# Designing a minibinder against an HxlR family regulator

An aspartate stands out beside a stretch of leucines and alanines on the largely helical surface studied here. The target is a DNA-binding HxlR family transcriptional regulator from Actinomycetes, possibly just one domain of it, and the binder has 69 residues. Every structure and binding outcome below is computed rather than measured.

Target sequence: MPDYEHTCLIRGDGGQTLRAILDRICNKWTLLVVATLDQGTVRFTDLHQQIPGISQRMLTLTLRHLEHDGLVSRTVHAEVPPRVEYALTPTGKSLIPPALALAGWAIEHLPHIEASRAAHETRDRREPGRPRPTTSPAG

Starting binder: MSEEELKKEIRRLARRGRELKKKIKGGISSGIAYLFRFAASFAKRGNFEKSIKMLKFGIELMEKKIAAQ

Predicted complex (target, then binder):
């Protein structure tokens, strides 16, 4: 098992796949959908109502990506009209602890982050982009 | 606070959050939604103090939003 450097995953195909997964996971809609489903199985229409600002198209795309990656399962119940429900798979549920670690970090450091942002906004107002001397145009 | 007192506070804060949400024109932001979703996930796993912290912060943001509209 030593020396994985020459596998397809090491040469970049795996690196691009890993980057694509991380990009999806860090997407604001992805984590919000996953966190919502942490509470249990949810119907599509309820999920759409519970996630503010998401379009139906964006929710559909987000769920497709999560299903394709094996993080969400989709169940169709034969009713009239059909009822579609989504749930986290075991792999999808394993994403919650790392997401909570990030959320915990964010809330713990929020006062510092807000203070830093306020200080930089004050500097930006005092020192906007400095004009450079220019040669006088005929004006 | 005892565990039962912490759970009571979480229920109170969650109820307060639901009431405030009704008063926000255009609905809550995704940032506020994150706070409430992660608060629920923390509570489910017994981290009641982080859940309360997130709920209180979400409520503070909603109160500021309502005051500004």
């Amino acid at each position: 098992m030593p020396d994985y450097e020459h596998t397809c995953l090491i040469r970049g195909d795996g690196g691009q796949t890993l980057r694509a997964i991380l990009d999806r996971i860090c997407n604001k809609w992805t984590l919000l959908v996953v966190a919502t489903l942490d509470q249990g199985t949810v119907r599509f229409t309820d999920l759409h109502q519970q996630i503010p600002g998401i379009s139906q198209r964006m929710l559909t795309l987000t769920l497709r990506h999560l299903e394709h990656d094996g993080l969400v399962s989709r169940t169709v119940h034969a009713e009239v009209p059909p009822r579609v429900e989504y749930a986290l798979t075991p792999t999808g549920k394993s994403l919650i602890p790392p997401a909570l670690a990030l959320a915990g970090w964010a809330i713990e450091h929020l006062p510092h982050i807000e203070a830093s942002r306020a200080a930089h906004e004050t500097r930006d107002r005092r020192e906007p982009g400095r004009p450079r001397p220019t040669t006088s145009p005929a004006g | 606070m005892s565990e039962e007192e912490l759970k009571k506070e979480i229920r109170r804060l969650a109820r307060r959050g639901r009431e405030l949400k009704k008063k926000i024109k255009g609905g809550i932001s995704s940032g506020i939604a994150y706070l409430f979703r992660f608060a629920a996930s923390f509570a489910k796993r017994g981290n009641f103090e982080k859940s309360i912290k997130m709920l209180k912060f979400g409520i503070e943001l909603m109160e500021k939003k309502i005051a500004a509209q």

The binder meets the target through I28 in a loop, positions 33 to 45 in helix 2, and helix 3. Each step makes substitutions in the current lead, the best design so far, and is compared with it.

## Step 1: F38L + S41V

Problem: Binder F38 rests against target A35, A99, L100 and A103, while S41 touches target L100 and hydrogen-bonds to target D38. Does F38L + S41V do anything to predicted binding?

Solution: Yes, it weakens it greatly, and the starting design remains the lead. The binder shifts, with L38 meeting target L31 and V41 meeting target A35. Leucine may be too small to replace the ring, though the lost hydrogen bond could also matter.

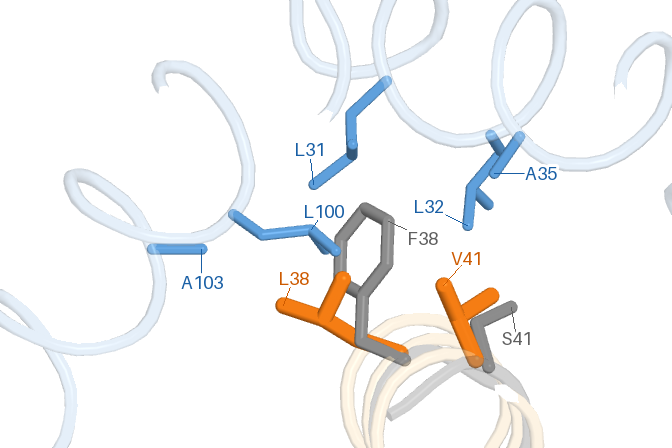
F38L + S41V near target L31, A35, L100 and A103, with the old binder laid onto the new pose, old side chains gray, new ones orange and target residues blue. Each close-up shows one of several predicted models, with close polar atoms joined by dashes; a bond that most other predictions lack is treated as absent in the text.

## Step 2: F38L + R45K

Problem: Along helix 2 from F38 and its nonpolar patch, binder R45 touches target I96 and forms a salt bridge with target D38. Is predicted binding lower or higher after F38L + R45K?

Solution: Much lower, so the lead stands. The binder cannot be placed reliably, leaving its contacts unknown. Lysine keeps the positive charge, and F38L appears in both setbacks, so suspicion falls on losing the ring.

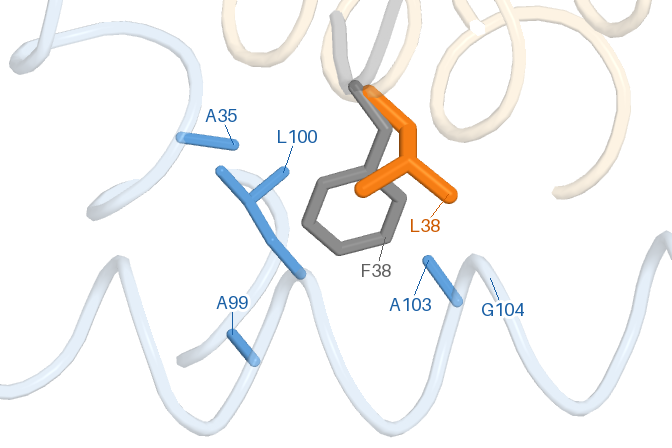
F38L near target A35, A99, L100 and A103, with the variant laid onto the earlier pose.

## Step 3: F38Y + K53V

Problem: Binder F38 lies among target alanines and L100, and K53 in helix 3 leans on target I107. Does F38Y + K53V leave predicted affinity intact?

Solution: No, it drops sharply, and the pair is discarded. Again the binding position is uncertain. A tyrosine hydroxyl could be costly to bury in that patch, but K53V may share the blame.

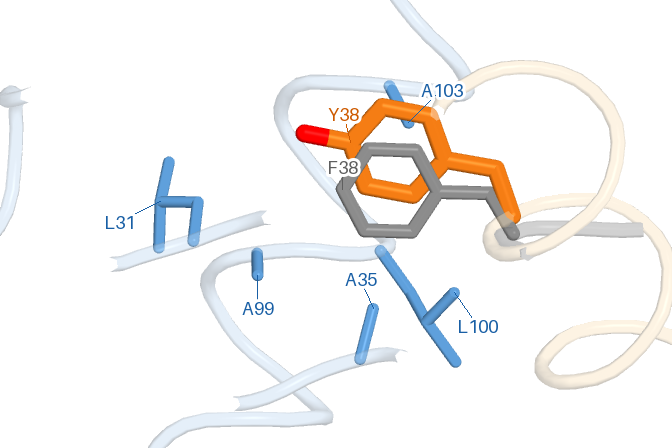
F38Y near target L31, A35, A99, L100 and A103, with the variant laid onto the earlier pose.

## Step 4: Y34F + R45Y

Problem: Binder Y34 touches target K28, L31 and L32 and hydrogen-bonds to that lysine's backbone. R45 pairs with target D38 beside I96. Does Y34F + R45Y affect modelled binding?

Solution: Yes, it strengthens it, and this becomes the current lead. F34 meets target L32 and A103. Y45 hydrogen-bonds to target D38 and covers I96 and L100, while binder S41 loses its bond to that aspartate. Tyrosine plausibly suits a spot where an acid borders nonpolar surface, though either substitution could be responsible.

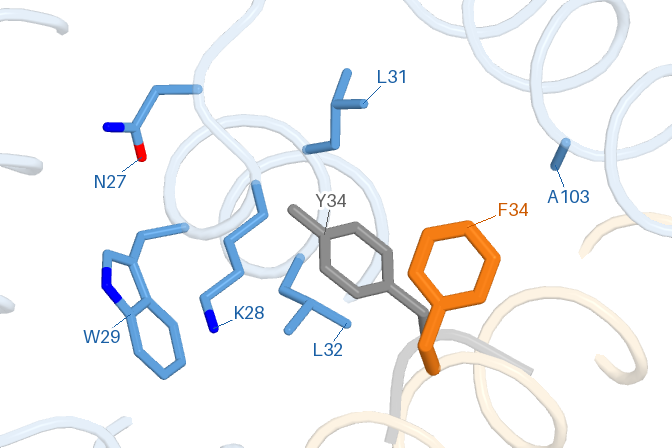
Y34F near target K28, L31, L32 and A103.

## Step 5: K50N + F57Y

Problem: In helix 3, binder K50 now touches target G104, and F57 lies against target I107 and L110. Is computed binding lower or higher after K50N + F57Y?

Solution: Higher, and both substitutions are carried forward. N50 only grazes target G104 and I107, and binder K53 loosens from I107. Y57 keeps the ring's contacts and adds a hydrogen bond to target E114, a plausible source of the gain.

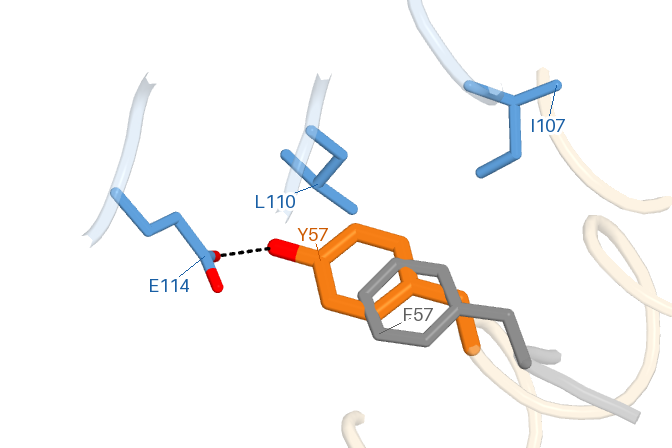
F57Y near target I107, L110 and E114.

## Step 6: R37K + F42H

Problem: Binder R37 lies along target L32, A35 and T36, hydrogen-bonding to T36 and Q50. F42 covers target L100, A103 and G104. Does R37K + F42H preserve predicted affinity?

Solution: No, it falls steeply, and the lead is unchanged. K37 still bonds to target Q50 but loses A35 and the bond to T36. H42 bonds to the backbone of target L100 but leaves G104. Both replacements seem to cover less surface, and lysine offers fewer bonding directions than arginine.

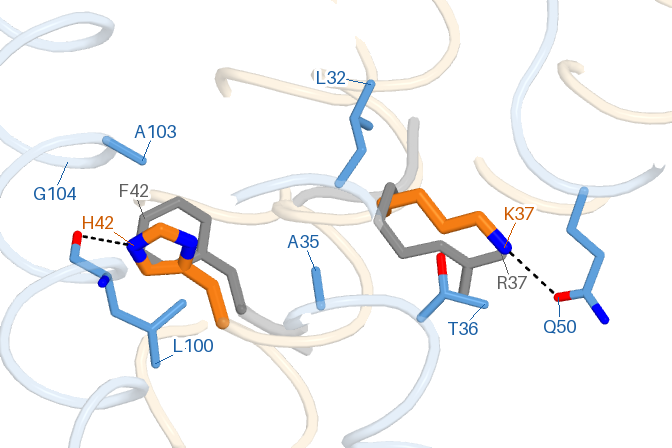
R37K + F42H near target L32, A35, T36, Q50, L100, A103 and G104.

## Step 7: F34W + Y45F

Problem: In the current lead, binder F34 touches target L31 and L32, while Y45 bonds to target D38 and covers I96 and L100. Does F34W + Y45F make any difference to predicted binding?

Solution: Yes, it weakens it greatly, and neither is kept. W34 retains only target L32. F45 keeps its nonpolar neighbours but loses target D38. The missing hydroxyl may matter, as may a poor fit for the bulkier tryptophan.

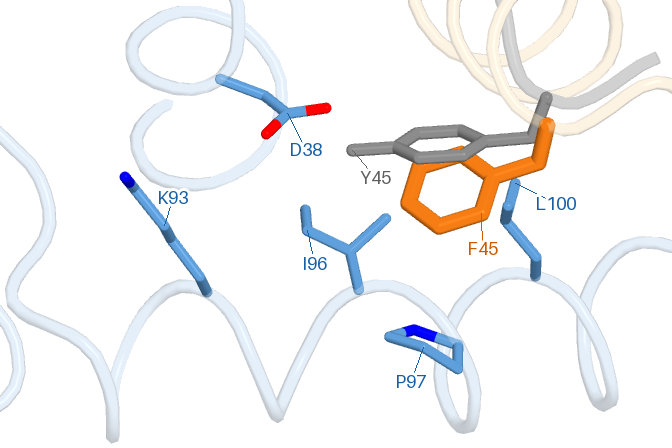
Y45F near target D38, I96 and L100.

## Step 8: I28L + N50W

Problem: Binder I28 rests on target P52, and N50 brushes target G104 and I107. Is modelled binding lower or higher after I28L + N50W?

Solution: Lower, so the lead stays. W50 settles against target G104 and I107 and hydrogen-bonds to E108, while L28 nearly lets go of target P52. The contacts do not clearly explain the decline.

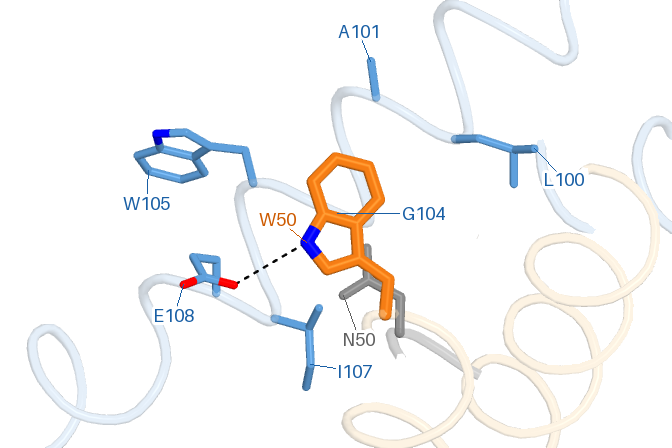
N50W near target G104, I107 and E108.

## Step 9: Y45M + Y57F

Problem: Binder Y45 and Y57 each combine nonpolar contact with a hydrogen bond, to target D38 and E114 respectively. Does computed affinity survive Y45M + Y57F?

Solution: No, it drops sharply, and both tyrosines stay. M45 touches target P97 and L100, and F57 keeps target I107 and L110, but neither can supply a hydroxyl. Losing the bonds to the acids is a likely cost, and binder R37 also loses its bond to target T36.

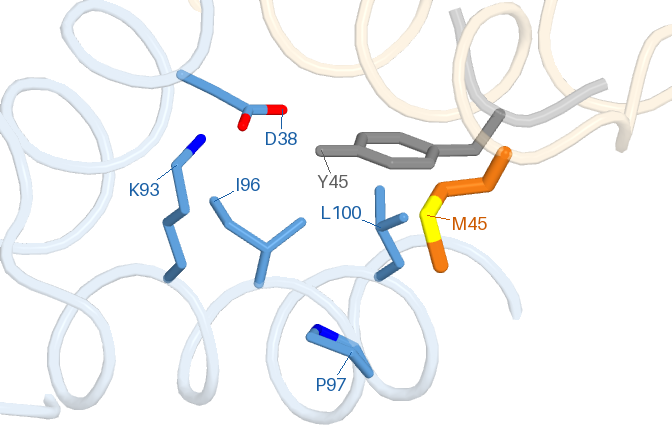
Y45M near target D38, I96, P97 and L100.

## Step 10: S41R + F42Y

Problem: Binder S41 now only skims target A35 and L100, while F42 covers target L100, A103 and G104. Does S41R + F42Y do anything to predicted binding?

Solution: Yes, it weakens it, and the pair is set aside. R41 touches target A35 and L100 and forms a salt bridge with D38. Y42 bonds to the backbone of target L100 and G104 but loses A103, and binder Y45 slips off L100. The new polar bonds may not repay the lost nonpolar contact and displaced water.

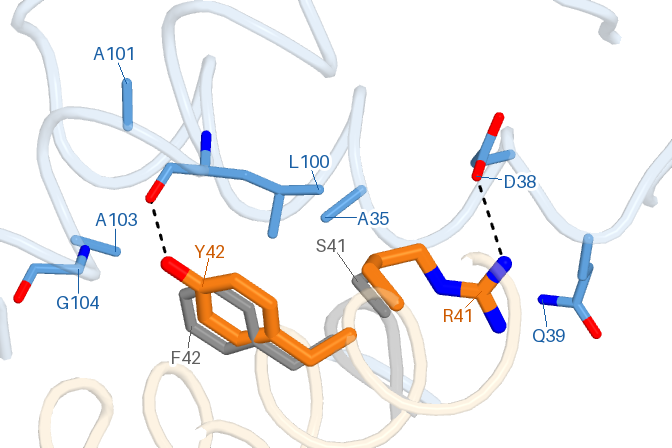
S41R + F42Y near target A35, D38, L100, A103 and G104.

## Step 11: F42D + M54L

Problem: Binder F42 spans target L100, A103 and G104, and M54 in helix 3 touches target A103 and I107. Is expected binding lower or higher after F42D + M54L?

Solution: Far lower, and the lead holds. D42 keeps only target L100, and L54 only target I107. Uncovering A103 and placing a charge against nonpolar surface are both plausible penalties.

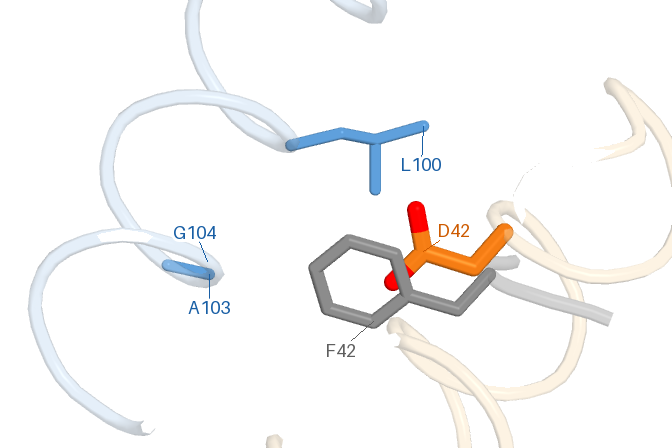
F42D near target L100, A103 and G104.

## Step 12: I28K + Y57F

Problem: Binder I28 sits against target P52, and Y57 lies on target I107 and L110 while bonding to E114. Does I28K + Y57F leave modelled affinity intact?

Solution: No, it drops, and neither is adopted. The binder's new lysine hardly reaches target P52, and F57 keeps its nonpolar contacts but loses target E114. Together with steps 5 and 9, this suggests that the hydroxyl at 57 is useful.

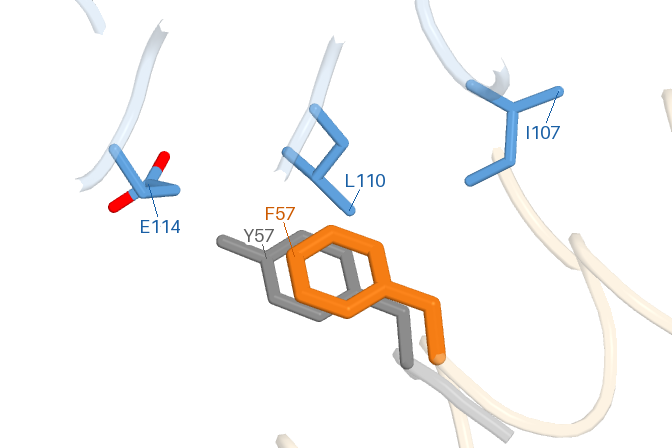
Y57F near target I107, L110 and E114.

## Step 13: S41M + K53F

Problem: Binder S41 makes only glancing contact with target A35 and L100, as does K53 with target I107. Does S41M + K53F change computed binding?

Solution: Yes, it weakens it greatly, so the lead remains. The binder docks differently, with M41 against target A103, A106 and I107, and F53 grazing target K28. The added nonpolar bulk may favor another arrangement, but the responsible substitution is unclear.

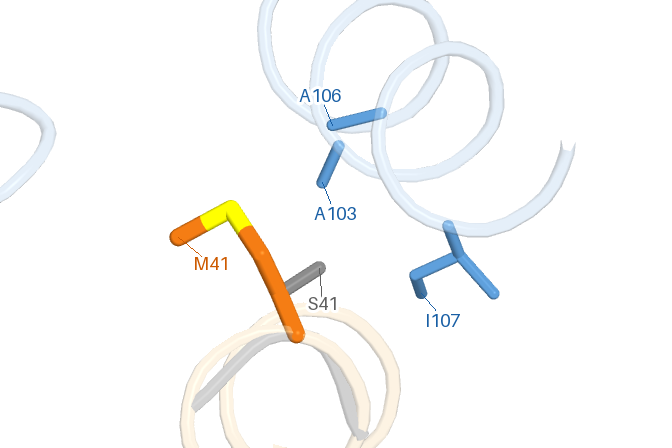
S41M near target A103, A106 and I107, with the old binder laid onto the new pose.

## Step 14: I28R + K53R

Problem: Binder I28 contacts target P52, while K53 just brushes target I107. Is predicted binding lower or higher after I28R + K53R?

Solution: Neither; it is essentially the same, and the lead is retained. R28 largely leaves target P52, R53 lies against target I107, and binder N50 gains a hydrogen bond to target E108. A loss in the loop may offset a gain in helix 3, or both may matter little.

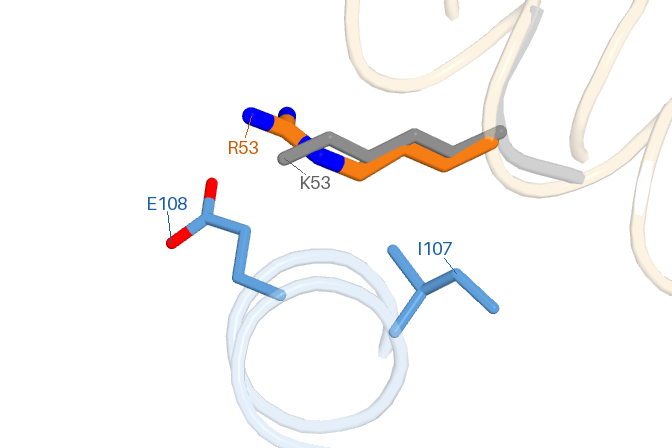
K53R near target I107 and E108.

## Step 15: R37N + F42L

Problem: Binder R37 reaches target L32, A35, T36 and Q50, and F42 spans target L100, A103 and G104. Does R37N + F42L maintain expected affinity?

Solution: No, it falls heavily, and the pair is dropped. N37 keeps only target L32, and L42 only target L100. Both seem too short to cover the original surface, so nonpolar character alone may not suffice at 42.

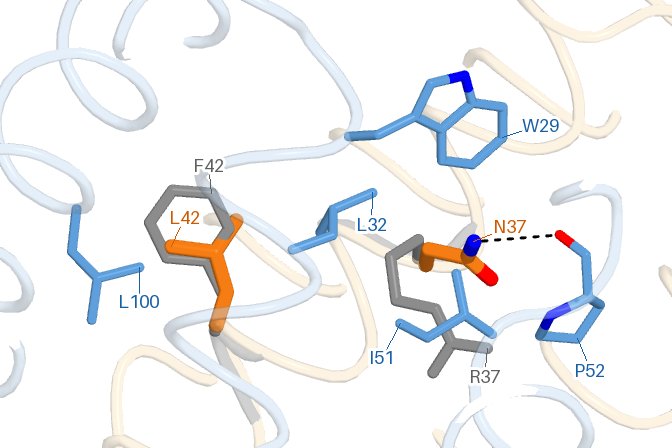
R37N + F42L near target L32, P52 and L100, with the old binder laid onto the new pose.

## Step 16: S41L + K53R

Problem: Binder S41 still only skims target A35 and L100, and K53 scarcely meets target I107. Does S41L + K53R have any effect on predicted binding?

Solution: Yes, it strengthens it, giving a new lead. L41 nestles against target A35, I96 and L100. As in step 14, R53 meets target I107 and N50 bonds to target E108. That step was neutral, which points toward leucine filling a nonpolar gap, although this design also retains I28. Shape probably matters, since valine, arginine and methionine at 41 all appeared in losing pairs.

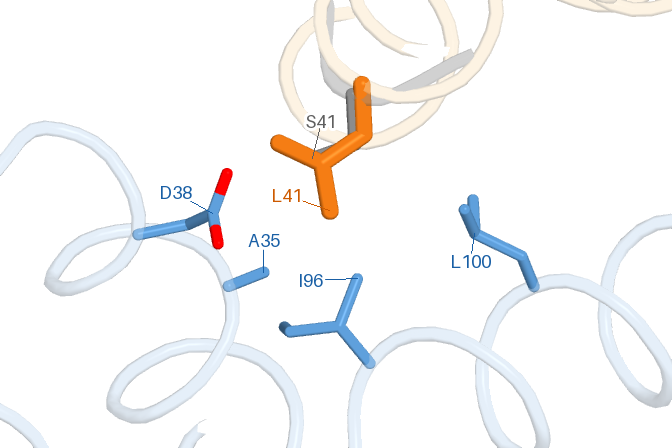
S41L near target A35, D38, I96 and L100.

## Step 17: F42N + K44H

Problem: Binder F42 covers target L100, A103 and G104. K44 forms a salt bridge with target D38 and bonds to its backbone. Is computed binding lower or higher after F42N + K44H?

Solution: Much lower, so the lead is unchanged. N42 only grazes target L100, H44 only grazes target D38, and binder N50 loses target E108. Shorter side chains apparently give up both nonpolar cover and a charge pairing.

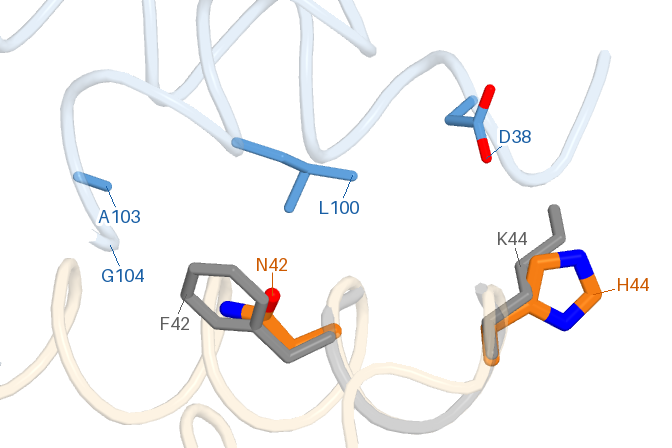
F42N + K44H near target D38, L100, A103 and G104.

## Step 18: F42H + M54Y

Problem: Binder F42 and M54 share target A103, with F42 also on target L100 and G104, and M54 on target I107. Does F42H + M54Y leave predicted affinity intact?

Solution: No, it drops, and neither is kept. H42 bonds to the backbone of target L100 but again leaves G104. Y54 keeps the methionine's contacts and bonds to the backbone of target A103, while binder F38 loses target L100. As in step 10, backbone bonds seem poor compensation for disturbed nonpolar contact.

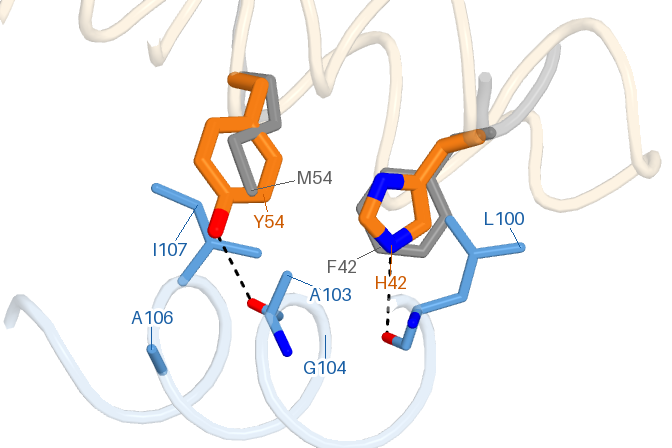
F42H + M54Y near target L100, A103, G104 and I107.

## Step 19: F38W + Y57W

Problem: Binder F38 sits against target A35, A99, L100 and A103. Y57 touches target I107 and L110 and bonds to E114. Does F38W + Y57W alter modelled binding?

Solution: Yes, it weakens it greatly, and the lead stands. W38 touches target L31 and bonds to its backbone but loses A103. W57 loses target I107 and the bond to E114. Binder L41 and R53 also lose contacts, suggesting that the larger rings disturb their neighbours.

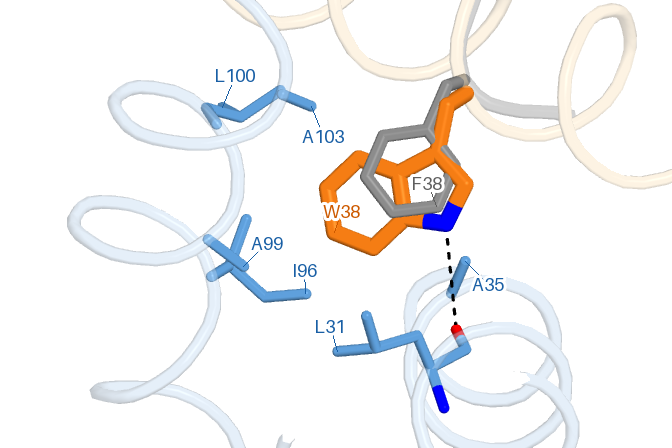
F38W near target L31, A35, A99, L100 and A103.

## The resulting design

The best design comes from step 16 and carries Y34F + S41L + R45Y + K50N + K53R + F57Y. It is predicted to bind far better than the start, with a confidently modelled interface.

Final binder: MSEEELKKEIRRLARRGRELKKKIKGGISSGIAFLFRFAALFAKYGNFENSIRMLKYGIELMEKKIAAQ

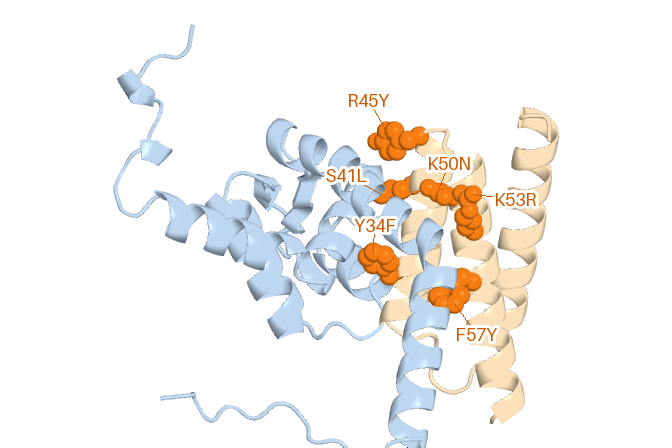
The whole final complex, with the target pale blue, the binder pale orange and side chains that differ from the start as orange spheres.

## What this target wants

Because substitutions came in pairs, preferences at single positions are inferences. The predictions favor a nonpolar core on binder helix 2: F38 and F42 over target L100 and A103, L41 against target A35, I96 and L100, and F34 beside target L31 and L32. Every design that replaces F38 or F42 fares worse.

Around that core, they favor side chains that combine reach with polar tips. Binder Y45 and Y57 cover nonpolar surface while bonding to target D38 and E114, K44 pairs with target D38, and R37 stretches along target L32, A35 and T36. M54 and R53 lie against target I107, N50 bonds to target E108, and I28 rests on target P52, although that loop contact appears less critical.

The predictions argue against smaller, polar or bulkier replacements for the core phenylalanines, against shortening R37 or K44, and against removing the hydroxyls of Y45 and Y57. Extra hydrogen bonds appear to offer little when they cost nonpolar fit.